Mutating a minibinder against very short patch repair endonuclease

The target was a bacterial very short patch repair endonuclease.

Target sequence: MYLSMDKFTPKQRSYIMSRIRGKNTKPELLVFRELRKKGIHFQKHYKVTGRPDVAFPRKKVAVFINGEFWHGRRFSKIKDRLPEFWKNKLERNIKRDRKNYRSLRKDGWKVISIWDTDLKKDIDKQLDKIMEAINTDTQRQKEKLPHLPSHASKKEI

Starting binder sequence: DERVRAAYNKLGAYARELLRMIPSGSRRLRREGFRFVEEEAVELAAEYGVSDEDLERVLARLRRMFQ

Computed backbone of the complex, before any changes:
């Protein structure tokens, strides 16, 4: 879908942009709510490569919350049953995701990909992955500043 | 006109194929699957110069398939 937008009407462009990455899906809203409960400040749908669902730009942590079925976790198991049209489309999405993640990592981002089904099974485990990522870089020293508290000292911001 | 109608009829056939692959009872997967159909419908509209009004009519029809 990263074709030139020049051939689309403004309404068509709006449709495409709103649909390229689903926004505020149920799994996303669950993660947003849990992070807010912990007082963790984050950016939603941040404008960087791949447009991660959750981002911590100063810490360079990007989080993608992906649907298992349509983002191809099981693609190798189902690909031979898919009509050719949909097989190609899912394969393109998988390749695009890999390219975006590689690009972000090259730019110094830690990329966390969470499957919606894993989130449903154990949200705390998935949140722990996010918490580990934001606390393991050199930014830990900055977290002692008045505006960057540790996990235990946050005022639920 | 006739080429536009044929293209959207074929997309409808692809949409029915996709619905057969979605596990029974999963409204969420149907909504997610419809987004792929939406994407293709918009691409066809740009390719053939379909008006936004006609695109909305086509999308409404296709969305009903995924209810």
């Amino acid at each position: 879908m990263y074709l030139s937008m020049d051939k689309f009407t403004p309404k068509q462009r709006s449709y495409i942009m709103s649909r390229i990455r689903g926004k505020n899906t149920k799994p996303e809203l669950l993660v947003f709510r849990e992070l807010r409960k912990k007082g963790i400040h984050f950016q939603k749908h941040y404008k960087v490569t791949g447009r991660p669902d959750v981002a911590f730009p100063r810490k360079k942590v990007a989080v993608f919350i992906n649907g298992e079925f349509w983002h191809g976790r099981r693609f190798s198991k189902i690909k031979d049953r898919l009509p050719e049209f949909w097989k190609n489309k899912l394969e393109r999405n998988i390749k695009r995701d890999r390219k975006n993640y590689r690009s972000l990592r090259k730019d110094g981002w830690k990329v966390i990909s969470i499957w919606d089904t894993d989130l449903k099974k154990d949200i705390d485990k998935q949140l722990d992955k996010i918490m580990e990522a934001i606390n393991t870089d050199t930014q830990r020293q900055k977290e002692k500043l008045p505006h960057l508290p540790s996990h235990a000292s946050k005022k639920e911001i | 006109d006739e080429r536009v109608r044929a293209a959207y009829n074929k997309l409808g056939a692809y949409a029915r194929e996709l619905l057969r692959m979605i596990p029974s009872g999963s409204r969420r997967l149907r909504r997610e699957g419809f987004r792929f159909v939406e994407e293709e419908a918009v691409e066809l509209a740009a390719e053939y110069g379909v008006s936004d009004e006609d695109l909305e009519r086509v999308l409404a029809r296709l969305r009903r398939m995924f209810q």

Every structure here was computed, and every statement about binding was inferred from those models without any measurement.

The first mutant combined Y14M and L59M, and it ranked far worse than the starting design. In the binder's first helix, Y14 had rested against target F85 and W86, with a backbone hydrogen bond to W86. In the third helix, L59 had touched target Y15. The mutant could not be placed reliably on the target, and neither methionine could be blamed individually.

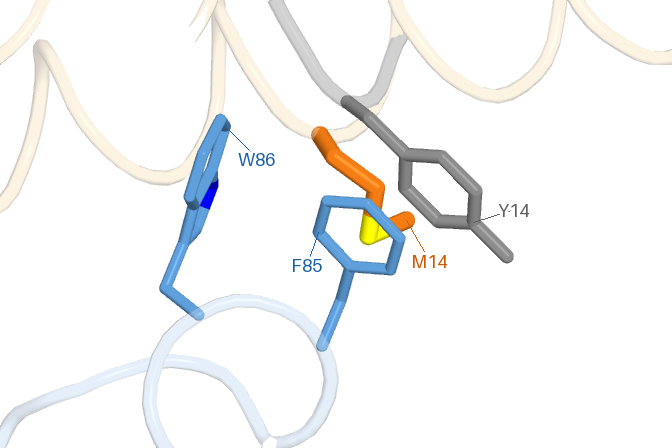
Y14M beside target F85 and W86, with the old side chain in gray, the new one in orange and target residues in blue. Only one of the repeated predictions is pictured each time, with dashes for its possible hydrogen bonds; the text goes by what most predictions agree on, which may be fewer bonds.

V42R, in the second helix, reduced predicted binding. The valine had nestled against target Q12, Y15 and I16. A long, charged arginine may have been a poor fit for this partly nonpolar patch, although its placement was too uncertain to tell.

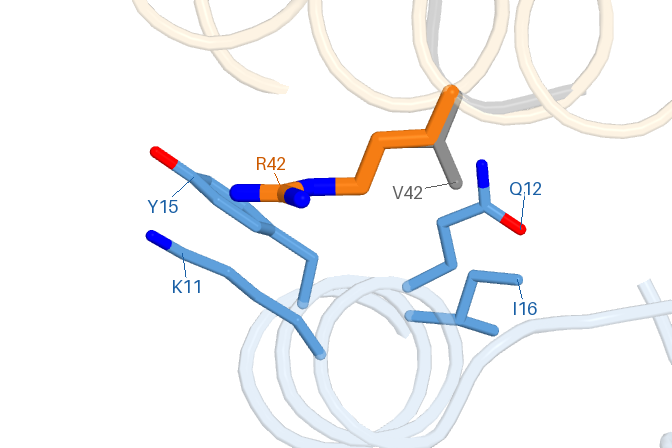
V42R laid onto the earlier design's pose, with target K11, Q12, Y15 and I16.

E39L also ranked worse. This second-helix glutamate had lain against target K89 and formed a salt bridge with it. Leucine cannot pair with a charge, which may have contributed, but the model gave no dependable arrangement to inspect.

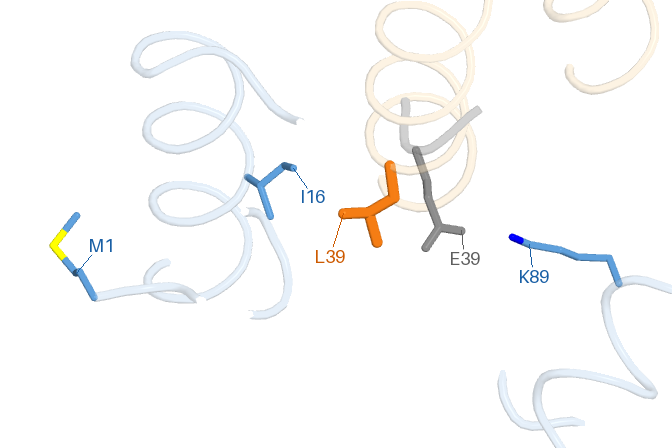
E39L with target M1, I16 and K89.

With E32S, predicted binding fell sharply. Binder E32, in the second helix, had leaned on target W70 while sitting near the like charge of target D116. Serine removed that charge, yet the binding mode became uncertain. Reaching the tryptophan may have mattered more than avoiding repulsion.

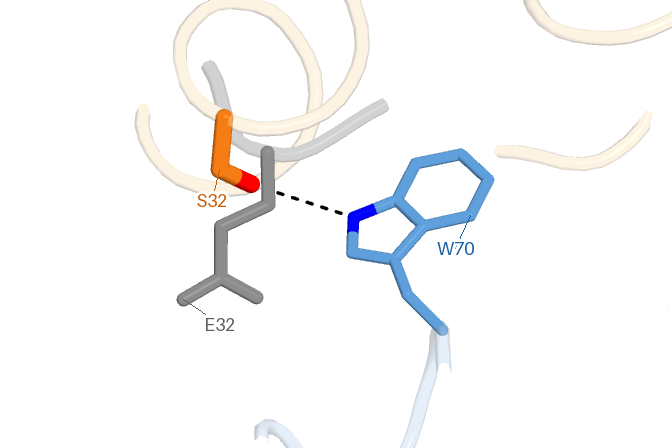
E32S with target W70.

M21F together with E39P left predicted binding about unchanged. In the first helix, phenylalanine kept the methionine's contacts with target R81 and L82 and added target F69. Proline gave up the K89 salt bridge and only grazed target R19, while binder L29 lost target F69 and binder V42 lost target Y15. Gains and losses may have cancelled, but the bridge was evidently dispensable in this combination.

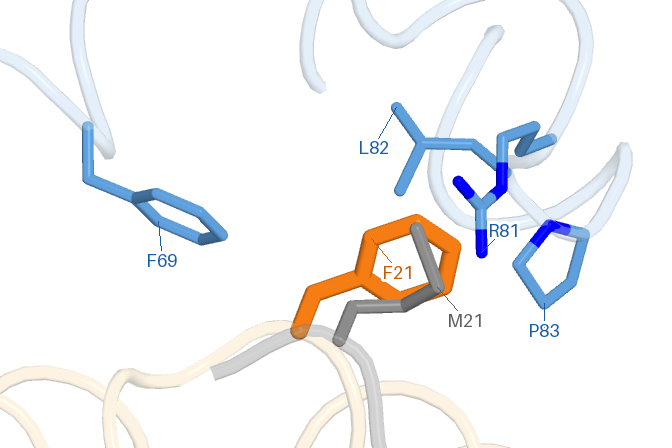
M21F with target F69, R81, L82 and P83.

The pair E32A and L55F was expected to hurt badly. Alanine shortened the side chain that had met target W70, and phenylalanine enlarged a third-helix residue that had only brushed target Q12. No trustworthy complex emerged. The result resembled E32S, though L55F could have contributed.

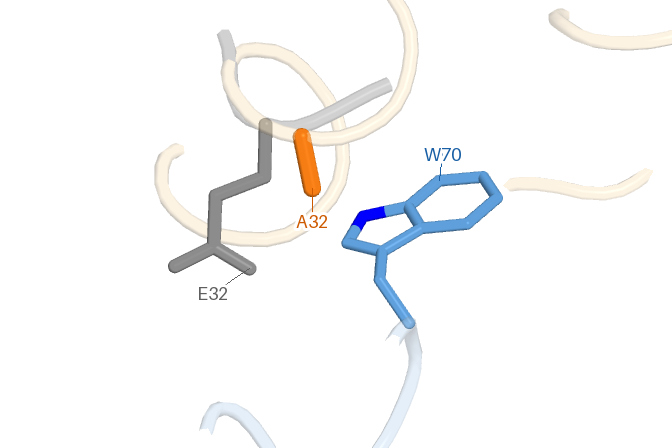
E32A laid onto the earlier design's pose, with target W70.

R31K ranked about level with the starting design. The second-helix arginine had been near the like charge of target K26, whereas the lysine made no consistent contact. Exchanging one positive side chain for another apparently mattered little here.

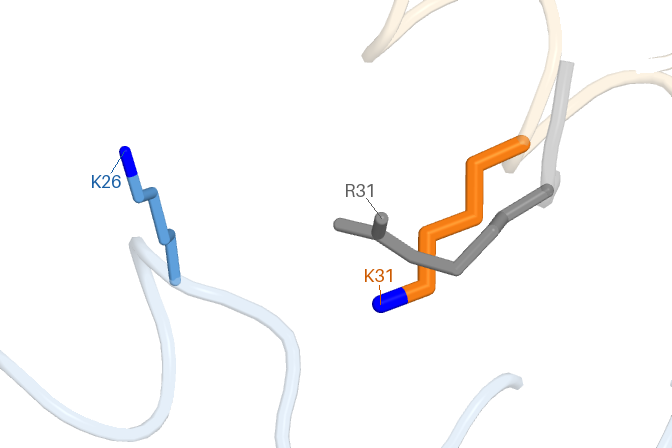
R31K with target K26.

R28A greatly reduced predicted binding. From the loop between the binder's first two helices, R28 had formed a salt bridge with target D116. Alanine could not supply that pairing, and the binder's position became uncertain, suggesting that the arginine helped secure this arrangement.

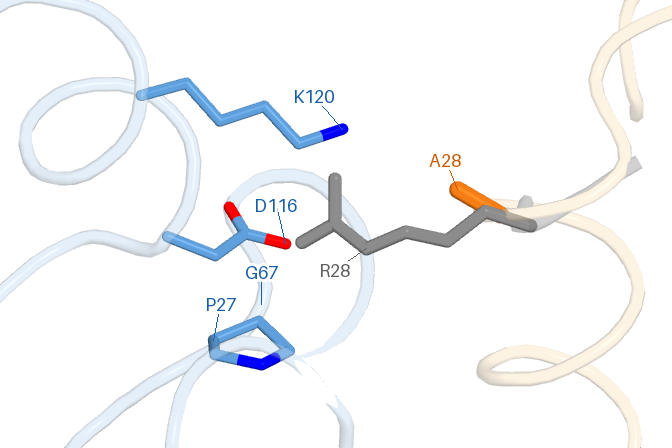
R28A with target P27, G67, D116 and K120.

A mutant carrying L18R and E32R ranked far worse. Binder L18, in the first helix, had lain against target W70 and W86, and binder E32 had also touched W70. Placing charged arginines by these rings may have disrupted the packing, but there was no reliable model, and the two effects could not be separated.

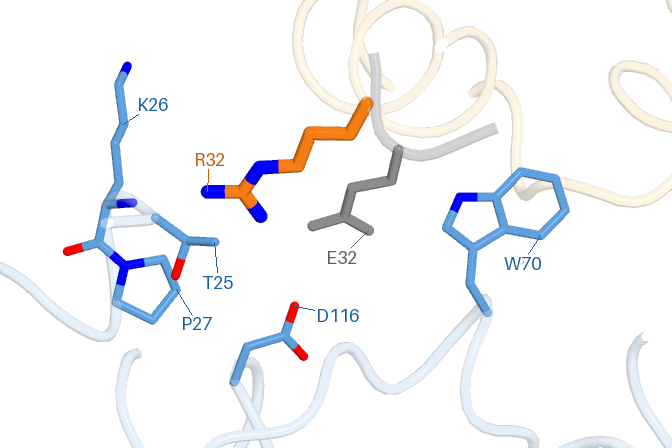
E32R laid onto the earlier design's pose, with target T25, K26, P27, W70 and D116.

Y14Q improved predicted binding and became the running best. Glutamine kept the tyrosine's contacts with target F85 and W86, including the backbone hydrogen bond, and binder L11 now reached W86 too. An aromatic ring was therefore unnecessary at position 14. The slimmer side chain may have let the helix settle against the tryptophan. Methionine is also slim, but it had been tried only alongside L59M.

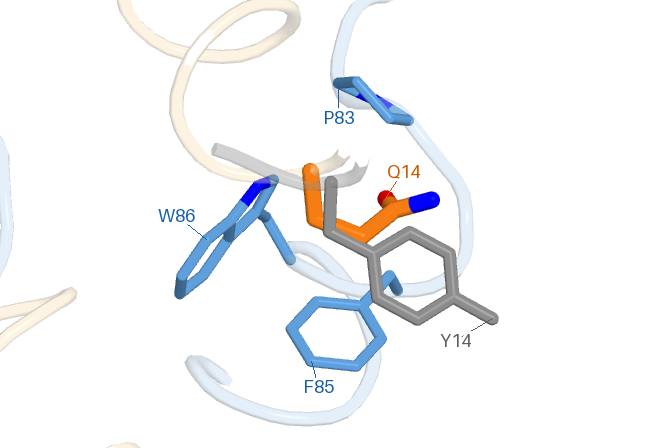
Y14Q with target P83, F85 and W86.

Added to this new design, F36L and E39R were expected to hurt. In the second helix, leucine kept the phenylalanine's contacts with target W86 and L90 but lost W70. Binder E39 had touched target I20 and formed salt bridges with K89 and R96, whereas arginine lay against W70 instead. The binder shifted, and its E32 gained target F69 while its L18, I22 and L29 lost their interactions with W70. Either the smaller side chain or the reversed charge could have driven the decline.

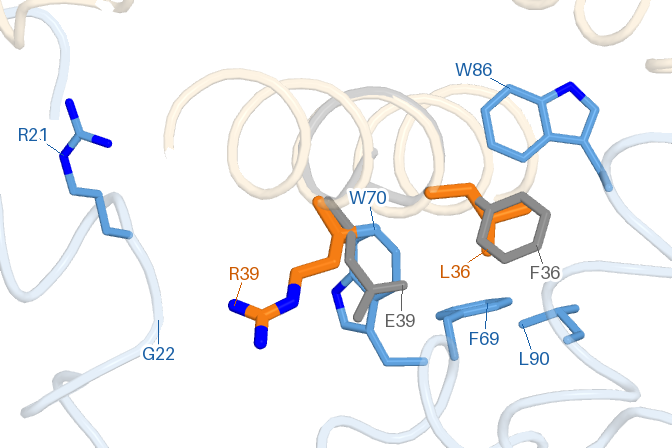
F36L and E39R with the old binder laid onto the new pose, showing target residues including F69, W70, W86 and L90.

K10S with E43Q made no appreciable difference to predicted binding. Neither lysine nor serine at position 10, in the first helix, held a lasting contact. In the second helix, glutamine kept the contact with target F8 and added I16, but surrendered a salt bridge to K89. Binder M21 also lost target L82, and binder L29 lost its backbone hydrogen bond to target W70. Neither mutation was kept.

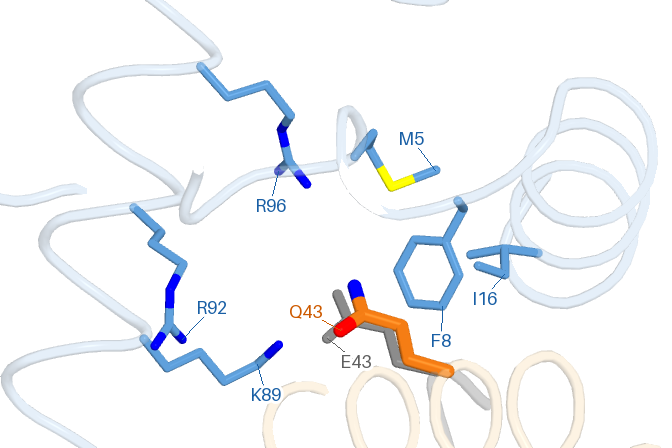
E43Q with target residues including F8, I16, K89, R92 and R96.

E32R on its own ranked far below the running best. A positive charge might have seemed suited to nearby target D116, yet replacing the glutamate beside target W70 again left the complex unresolved. Short and long replacements had both fared poorly, suggesting that this arrangement depended on something particular to glutamate, which the contacts did not reveal.

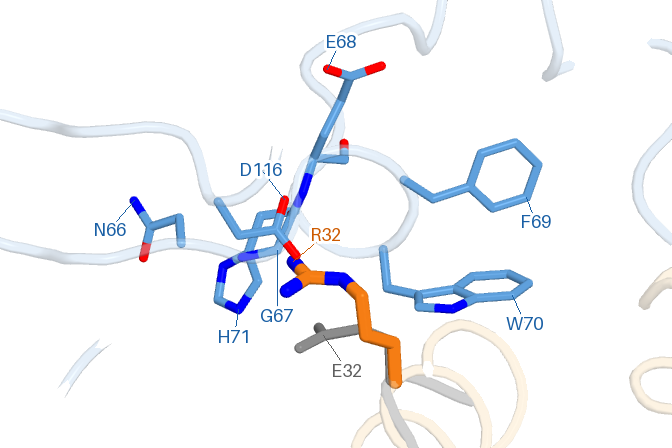
E32R laid onto the earlier design's pose, with target residues including F69, W70, H71 and D116.

R16I was expected to help, and it joined Y14Q in the running best. Neither residue at this first-helix position touched the target consistently. Elsewhere, binder E38 gained a salt bridge to target K23, binder E17 lost target P83, and binder L29 lost its backbone hydrogen bond to target W70. These changes did not clearly explain the gain, which may have arisen indirectly within the binder.

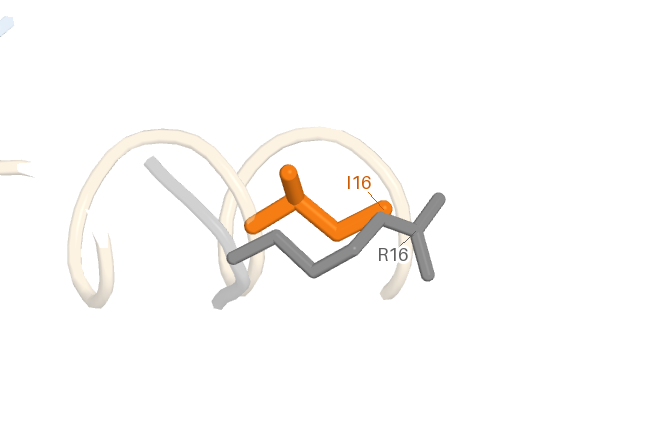
R16I, with no target residue close enough to be drawn.

Predicted binding was much reduced by G33D. This second-helix glycine had made only glancing contact with target W70. Aspartate added bulk and charge where there had been no side chain, and the model no longer settled on a clear binding mode. The change may have been hard to accommodate with the neighbouring residues as they stood.

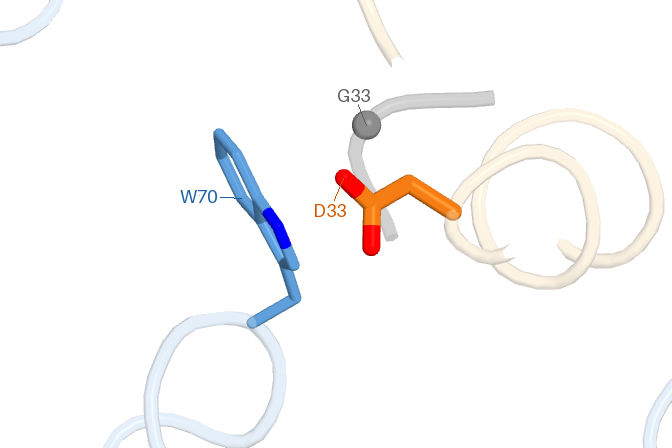
G33D laid onto the earlier design's pose, with target W70.

E47H ranked far worse as well. Binder E47, in the second helix, had formed a salt bridge with target K7. Histidine is mostly neutral and would be a poor substitute in that pair, a plausible explanation that the uncertain model could not confirm.

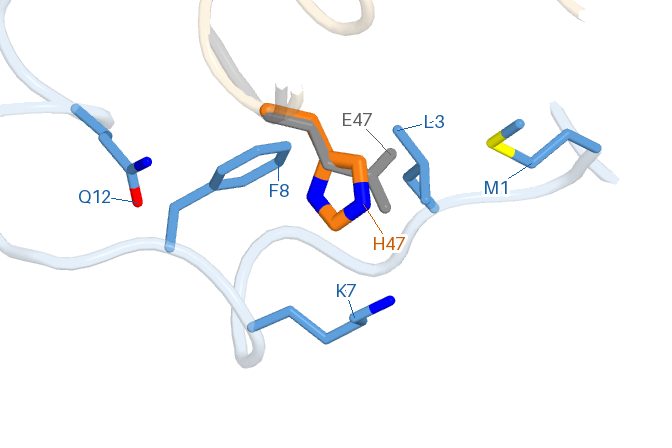
E47H laid onto the earlier design's pose, with target M1, L3, K7, F8 and Q12.

G33D combined with R35Q improved predicted binding, and both entered the running best. Where glycine had scarcely met target W70, aspartate accepted a hydrogen bond from it. Position 35, in the same helix, went from brushing target T25 to brushing I20 and R21. The binder shifted, bringing its E38 against target I20, its E40 against W86 and its V42 against M17. Meanwhile binder L11 left target F85 and W86, and binder E32 left W70.

The same aspartate had ranked far worse alone, so its effect depended on position 35. Removing a positive charge near a basic stretch of the target may have allowed the shift. R35Q was never tried alone, so whether the aspartate added to the gain remained unknown.

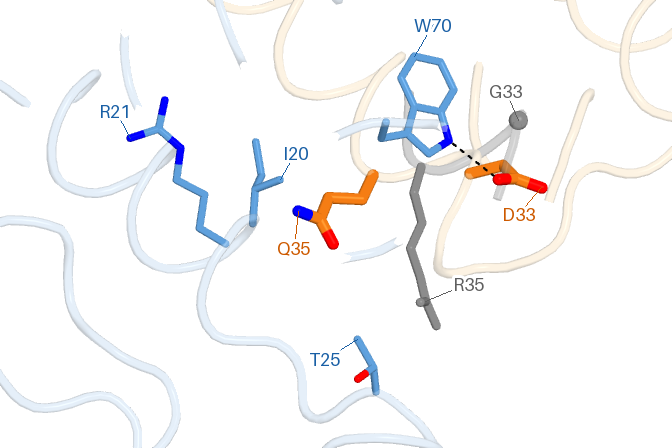
R35Q and G33D with target I20, R21, T25 and W70.

E38Q with S51Y was expected to hurt severely. Binder E38 had rested on target I20, and S51, in the loop before the third helix, had lightly touched target R13. The mutant had no well-defined placement. Losing a negative charge near a basic surface, or crowding the loop with tyrosine, could each have been responsible.

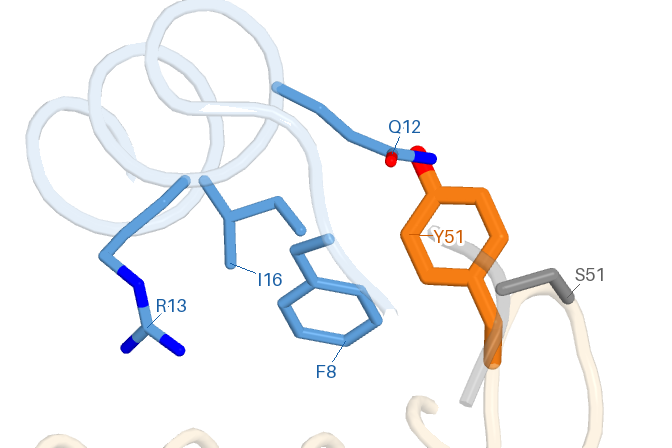
S51Y with target F8, Q12, R13 and I16.

The best design overall carried Y14Q, R16I, G33D and R35Q. It ranked far better than the start, and its interface was predicted with confidence.

Final binder sequence: DERVRAAYNKLGAQAIELLRMIPSGSRRLRREDFQFVEEEAVELAAEYGVSDEDLERVLARLRRMFQ

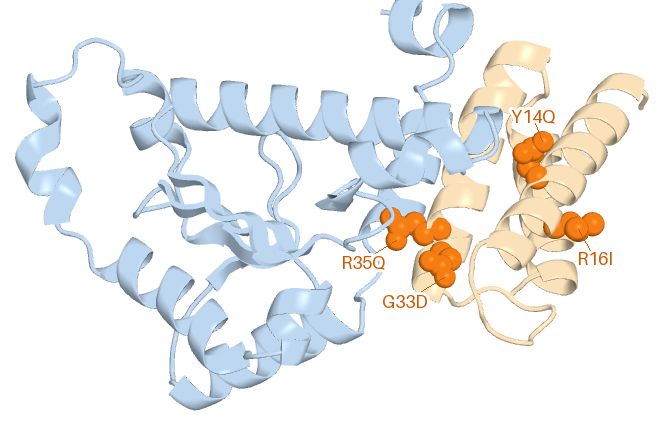
The final complex, with the target in pale blue, the binder in pale orange and side chains that differ from the start as orange spheres.

The predictions favored a binder that covered the target's aromatic patch of W70, F85 and W86, mostly with nonpolar side chains. In the final model, binder L18 met both tryptophans, F36 met W70, and M21 and V37 met W86. Polar groups also had a place, with binder Q14 lying against F85 and W86 and binder D33, accompanied by Q35, hydrogen bonding to W70.

Around that patch, the models favored acidic side chains facing the target's basic ones. Binder E39 paired with target K89 and R96, E40 with K89 and R92, D52 with R13, and E56 with R19. Nonpolar contacts supported these pairs, with binder V42 against target M17 and binder L55 against target I16. Many of these positions were never mutated, so their roles rested on the modelled structure alone.

The predictions argued against arginine at binder position 42, leucine at 39, and aspartate at 33 while R35 remained. They also disfavored the replacements tried for binder R28, E32 and E47, although those were judged before the final shift and none of these residues was among the final contacts. What each position preferred could depend on its neighbours and on how the whole binder sat.